Side-chain swaps in a minibinder against a CHORD domain-containing protein

The target is a CHORD domain-containing protein from Hexapoda.

Target sequence: MPTMVVCYNRGCGQSFDPQNNNEDCVHHPGVPFFHDAYKGWSCCNKKSVDFTEFLNIKGCTRGLHSNEKPPEPEKRKEDSSLTEDARLRQR

Starting binder sequence: SLHMLIKRMLMVVGMLREISKNDHDPDIREIINNAEKFARQGDRQKFIITLQTYRDFRPKLSHIVDRFIRMVQ

Predicted starting complex, target first:
């Protein structure tokens, strides 16, 4: 039986065999962001208020599944760029 | 079995709530609530994407969240 691992690509959530990878991964190259209850991906224009529909937004990129952890986000700018703007509006 | 998967996913939800007990961000609370919803539905794929979303919102916790994902793999 092939050993299946979870794909690290955002929005995919599928398991794949690292020894038999293919270009079946439809995913989002961007990051998730939430703004005024709308949820979307930084790589796409589509957004939704409903969390399940947000997860159903079709990935805009097709490629190989990934068994590599994503790179660490930029910690110096993270609180001052995307996340900080969202939090400031929640005051 | 599906029952055992659901029990593991709900155990992970409990651990997410514990590490987040002092986190009052409404986006984090929405993410955790939806993780519980998908766990109760047995929807492993959406549960995993939801944990990965948590990881993106709280990257300092990424190694812990990655361990949780492996528990339901």
């Amino acid at each position: 039986m092939p050993t299946m691992v979870v794909c690290y690509n955002r929005g995919c959530g599928q398991s794949f065999d690292p020894q038999n990878n293919n270009e079946d991964c439809v995913h989002h190259p961007g990051v998730p962001f939430f703004h005024d209850a709308y949820k979307g991906w930084s790589c796409c224009n589509k957004k939704s208020v409903d969390f399940t529909e947000f997860l159903n937004i079709k990935g805009c990129t097709r490629g190989l599944h990934s068994n590599e952890k994503p790179p660490e986000p930029e910690k110096r700018k993270e609180d001052s760029s995307l996340t900080e703007d969202a939090r400031l509006r929640q005051r | 079995s599906l029952h055992m998967l659901i029990k593991r996913m709900l155990m992970v939800v409990g651990m997410l709530r514990e590490i987040s007990k002092n986190d009052h961000d409404p986006d984090i609370r929405e993410i955790i609530n939806n993780a519980e919803k998908f766990a109760r539905q047995g929807d492993r794929q959406k549960f995993i994407i939801t944990l990965q979303t948590y990881r993106d919102f709280r990257p300092k916790l990424s190694h812990i969240v990655d361990r949780f994902i492996r528990m339901v793999q």

All structures and effects described here are computed predictions, and none has been confirmed by experiment.

The first step is F38Y, in the binder's second helix, where the phenylalanine rests against the target's F51, T52 and L55. The modelled interaction stays about the same, and the swap is not kept. Tyrosine still meets F51 and L55 and forms a hydrogen bond with T52, while the binder shifts position somewhat. The shared aromatic ring seems to matter more than the added hydroxyl.

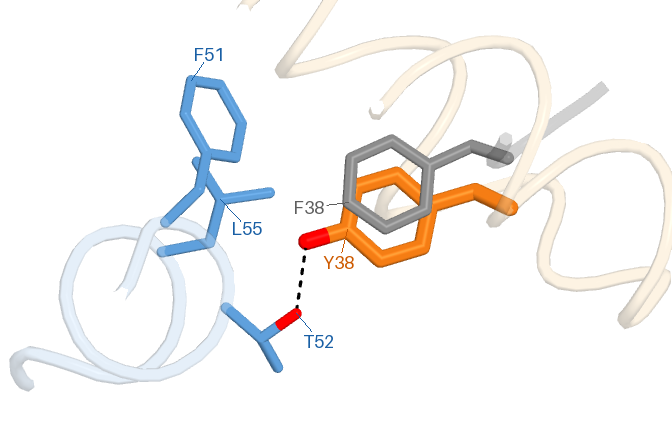
F38Y beside target F51, T52 and L55, with the old side chain gray, the new one orange and target residues blue. These views use one predicted model apiece and draw its polar contacts as dashes; only those that persist from model to model count as bonds in the text.

Next comes D27P, also in the second helix, replacing an aspartate that lies against target F34. Little changes in the modelled interaction, so the starting design stands. Proline touches F34 too, and the binder's T53 and F57 pick up target F34 and F33 respectively, without evident benefit.

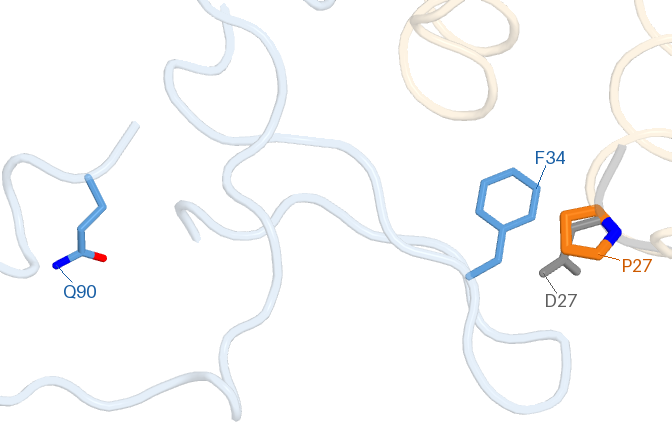
D27P with target F34 and Q90.

In the third helix, D56W replaces an aspartate that contacts target P32 and forms a salt bridge with R10. The modelled interaction gets much stronger, and this becomes the best design so far. Tryptophan lies against the target's R10, V31, P32 and P73 and makes a hydrogen bond to the P32 backbone. The binder's Q52 and D66 also engage target Y8. Covering proline and valine with a broad ring probably repays the lost salt bridge, which may be worth little when exposed to water.

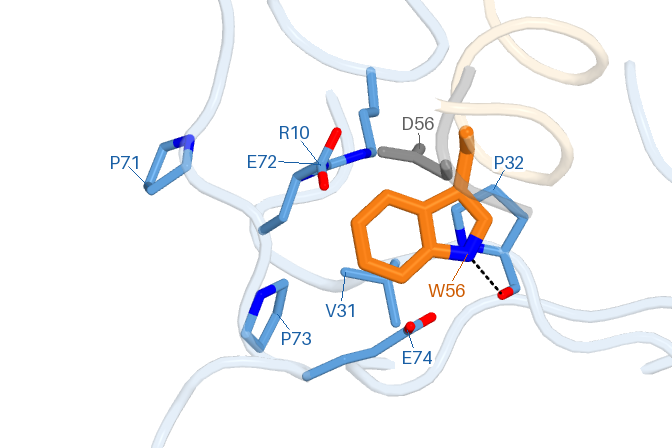
D56W among target R10, V31, P32 and P71 to E74.

F38Y is now tried alongside W56, again replacing the ring that meets target F51, T52 and L55. The modelled interaction holds level, and F38 stays. As before, tyrosine keeps F51 and L55 and bonds to T52, while binder T53 loses target P32. Either ring appears to serve.

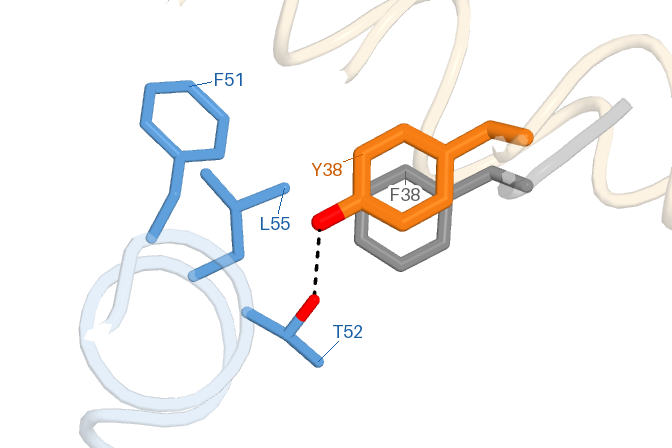
F38Y with target F51, T52 and L55.

R55I changes a third-helix arginine that only grazes target Y8 and K69. The result is a stronger modelled interaction, and the swap is carried forward. Isoleucine settles against K69, which also gains a salt bridge with binder D66. Removing a positive charge beside this lysine plausibly eases repulsion and offers its hydrocarbon stem a nonpolar neighbour.

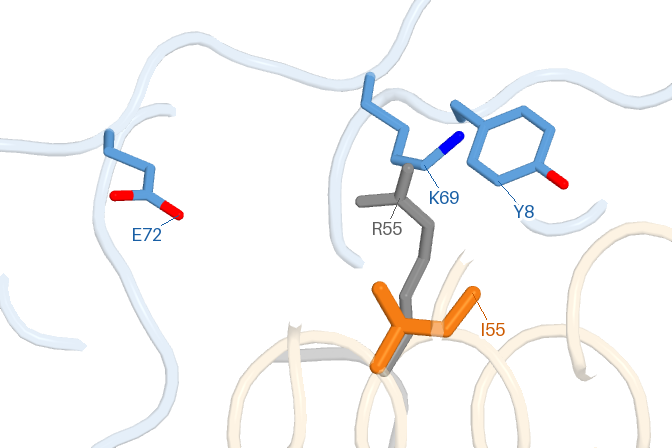
R55I near target Y8, K69 and E72.

In the fourth helix, H63D replaces a histidine with no lasting hold on the target. The modelled interaction gets weaker, and the swap is dropped. Aspartate finds no partner either, while binder I55 loses target K69 and binder F57 loses target P32. The effect is presumably indirect, and the contacts do not reveal its cause.

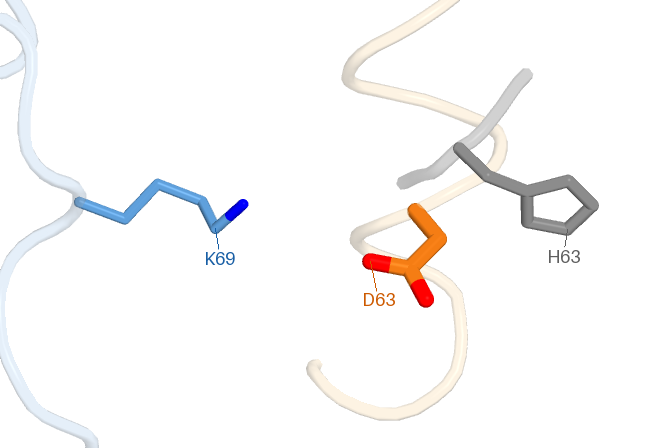
H63D with target K69.

At the binder's C-terminus, Q73Y replaces a glutamine that leans on target V6. This makes the modelled interaction much weaker, so Q73 remains. Tyrosine reaches both V5 and V6, but binder I55 parts from target K69. A bulky ring may disturb how the binder sits, though the contacts hardly explain so large a loss.

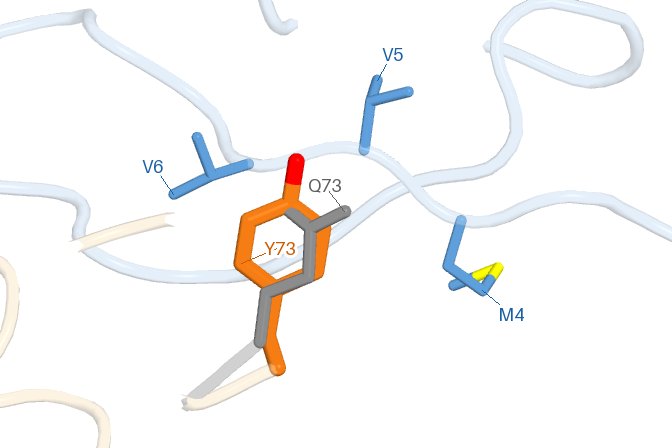
Q73Y beside target M4, V5 and V6.

I49N alters a third-helix isoleucine that fits against the target's G11, C12, G13 and L55. The modelled interaction weakens sharply, and the swap is discarded. Asparagine retains L55 and hydrogen-bonds to the C12 backbone but loses both glycines, and the binder's E30, Q45 and T53 also give up contacts. Glycines leave the backbone open to close nonpolar packing, for which a polar amide is probably a poor substitute.

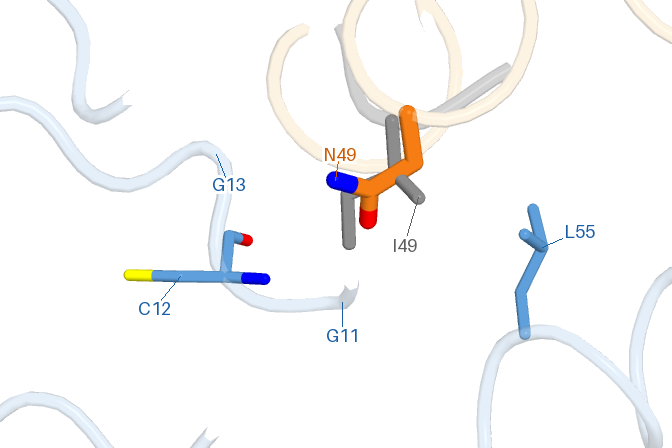
I49N with target G11, C12, G13 and L55.

One helical turn along, T53I replaces a threonine that touches target P32. Here the modelled interaction gets stronger, and I53 joins W56 and I55 in the best design so far. Isoleucine keeps P32 and extends to the target's W41 and F54, although binder F57 lets go of P32. Trading a hydroxyl for more hydrocarbon likely fills this aromatic recess better.

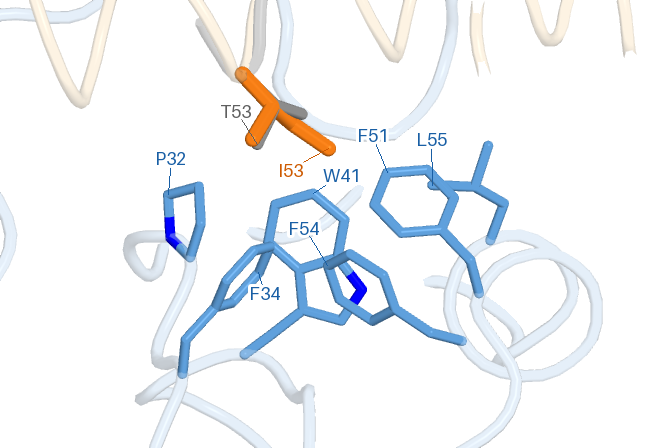
T53I among target P32, F34, W41, F51, F54 and L55.

R58L falls in the loop after the third helix, where the arginine has no steady partner on the target. The modelled interaction is essentially unchanged, and the swap is set aside. Leucine makes no steady contact either, suggesting that the charge is dispensable.

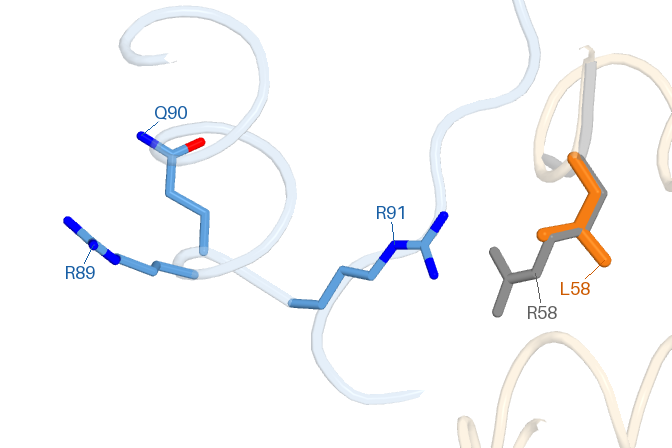
R58L with target R89, Q90 and R91.

R58G removes the side chain from that same unpartnered position. A much weaker modelled interaction follows, and arginine is retained. Glycine has no steady contact, and despite some gains elsewhere, the binder's I31, I48 and I53 lose target F51, G13 and P32 respectively. Since leucine is tolerated, the likely cause is glycine's flexibility, which could loosen the end of the helix.

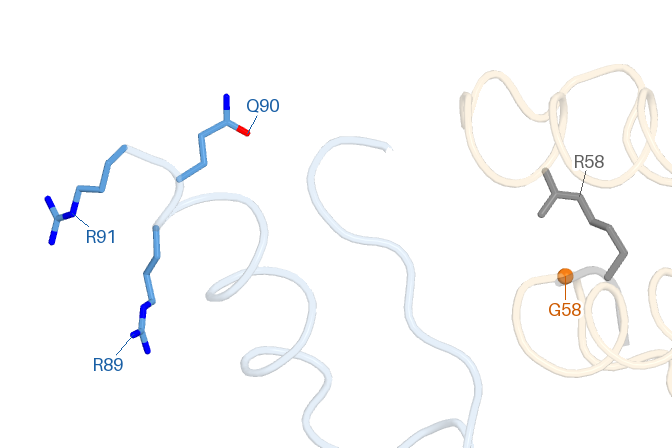
R58G with target R89, Q90 and R91.

Back in the second helix, N34E replaces an asparagine lying against target F51. The modelled interaction is about as strong as before, and the swap is not adopted. Glutamate rests on the same ring, and binder W56 gains a backbone hydrogen bond to target R76. The position seems to accept either polar side chain.

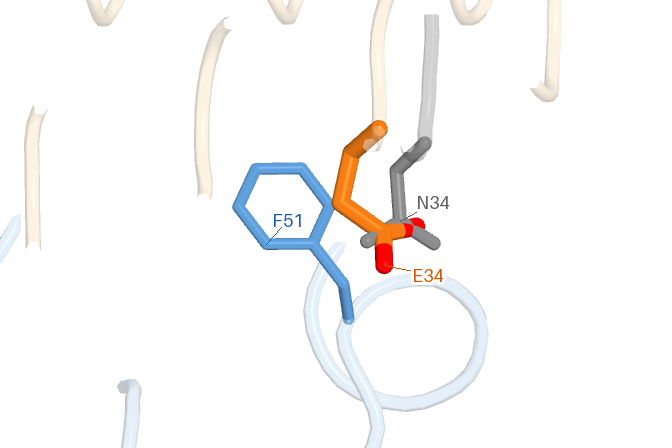
N34E beside target F51.

R44K changes a third-helix arginine that hydrogen-bonds to target S15. There is no clear change in the modelled interaction, so R44 stays. Lysine only brushes S15, and binder I55 slips off target K69. The bond to the serine apparently contributes little.

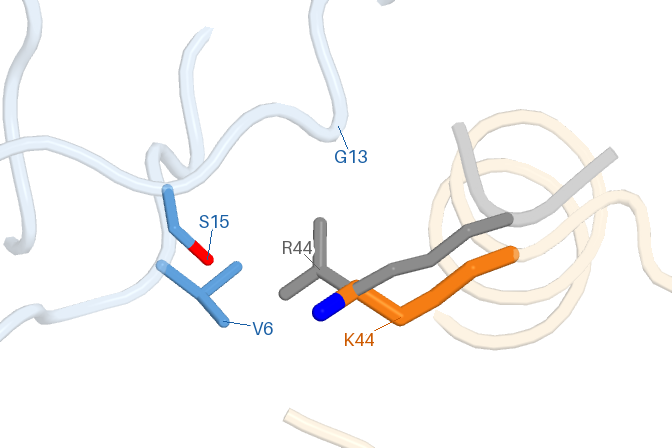
R44K with target V6, G13 and S15.

At the end of the third helix, F57Q replaces a phenylalanine set against target F34. The modelled interaction becomes much weaker, and the swap is rejected. Glutamine still touches F34, but the neighbouring W56 leaves the target's V31 and P73 and meets R10 instead. The phenylalanine may both pair with the target's ring and hold the tryptophan in place.

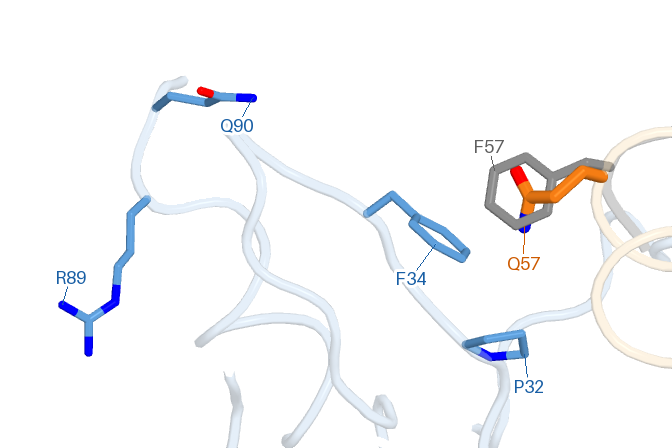
F57Q with target P32, F34, R89 and Q90.

F38V returns to the ring that covers target F51, T52 and L55. With this swap the modelled interaction gets weaker, and F38 is kept. Valine scarcely reaches L55, and the binder's R44 and Q73 lose target S15 and V6. Given that tyrosine is tolerated, spanning this patch seems to take a large side chain.

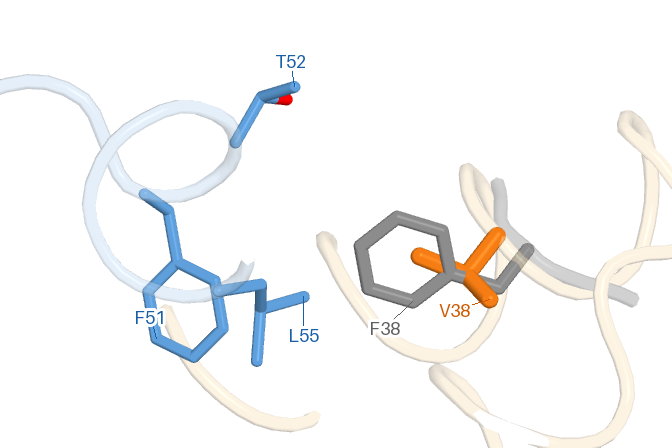
F38V with target F51, T52 and L55.

R58K revisits the loop arginine that lacks a steady target contact. The modelled interaction remains comparable, and the best design so far is unchanged. Lysine just skims target L88, while binder I48 loses target G13. Like leucine, it fits the idea that this position needs a side chain to restrain the backbone, with charge mattering little.

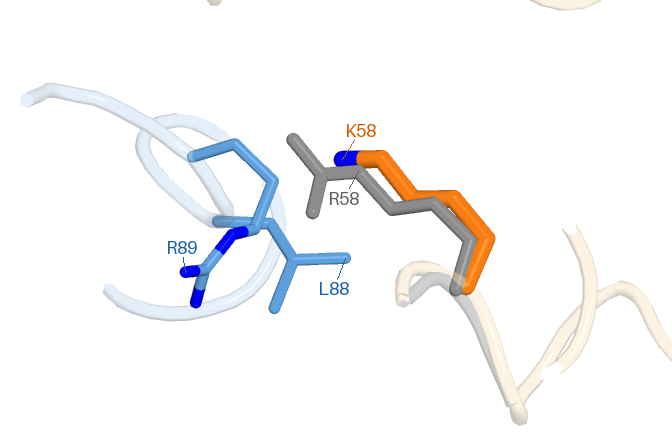
R58K near target L88 and R89, with the old binder laid onto the new pose.

E30D shortens a second-helix glutamate that touches target K39 and F51 and forms a salt bridge with the lysine. The modelled interaction neither gains nor loses appreciably, and E30 stays. Aspartate gives up the packing but preserves the salt bridge, so the extra length seems unimportant.

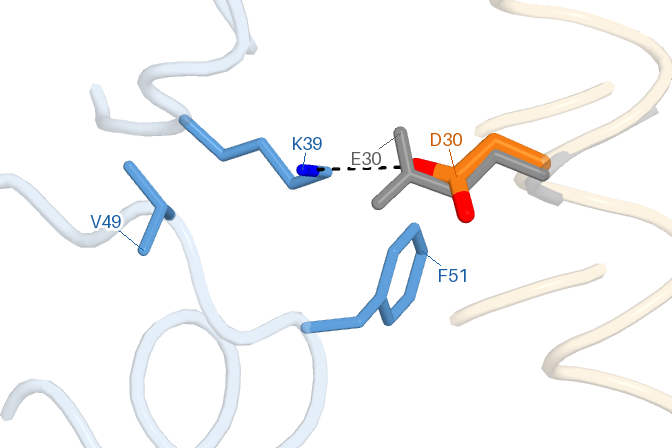
E30D with target K39, V49 and F51.

I49L rearranges the side chain that sits on target G11, C12, G13 and L55. This leaves the modelled interaction about level, and the swap is not taken up. Leucine meets the same residues, with some reshuffling nearby. Unlike asparagine, it preserves the nonpolar character along with the size, which probably explains the tolerance.

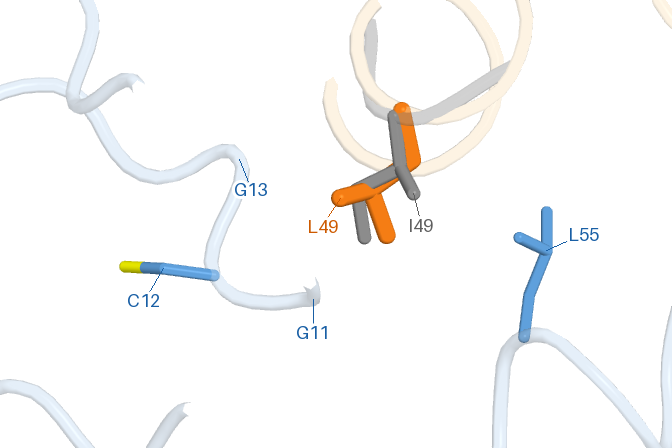
I49L with target G11, C12, G13 and L55.

I49W puts a tryptophan in place of that isoleucine, against the same glycine-rich loop and L55 of the target. The modelled interaction gets much weaker, and I49 remains. Tryptophan keeps G11 and L55 but misses C12 and G13, while the binder's R44, Q45 and I48 lose target S15, G13 and V6. The ring is probably too large, levering the start of the helix away.

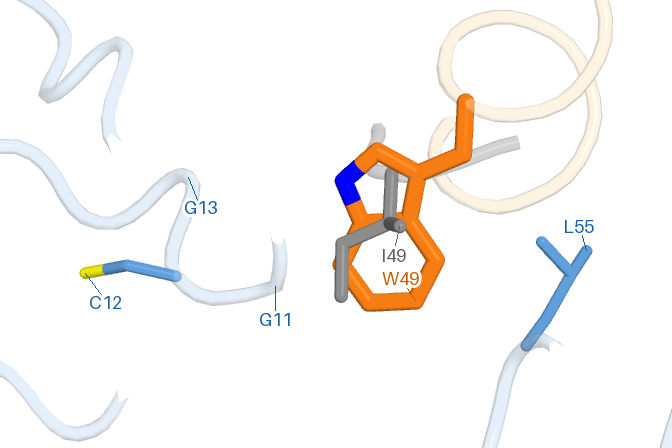
I49W with target G11, C12, G13 and L55.

The best design overall carries T53I + R55I + D56W, and its modelled interaction is much stronger than that of the starting binder, with a confidently predicted interface.

Final binder sequence: SLHMLIKRMLMVVGMLREISKNDHDPDIREIINNAEKFARQGDRQKFIITLQIYIWFRPKLSHIVDRFIRMVQ

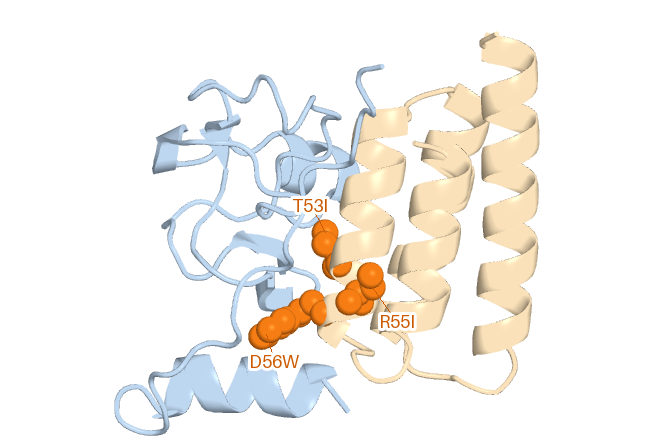
The final complex, with the target pale blue, the binder pale orange and side chains that differ from the start as orange spheres.

Against this target, the predictions favor nonpolar side chains of well-matched size along the binder's third helix. Position 49 takes isoleucine or leucine against the target's G11 to G13 and L55, and isoleucine at 53 reaches target P32, W41 and F54. Isoleucine at 55 suits target K69, which also pairs with binder D66. Tryptophan at 56 covers target V31, P32 and P73, with phenylalanine at 57 beside it on target F34. On the second helix, position 38 does best with an aromatic ring over target F51 and L55.

The predictions are indifferent to the swaps tried at binder positions 27, 30, 34 and 44. They disfavor asparagine or tryptophan at 49, valine at 38, glutamine at 57, glycine at 58, aspartate at 63 and tyrosine at 73. Positions 58 and 63 call for care even though neither holds the target directly.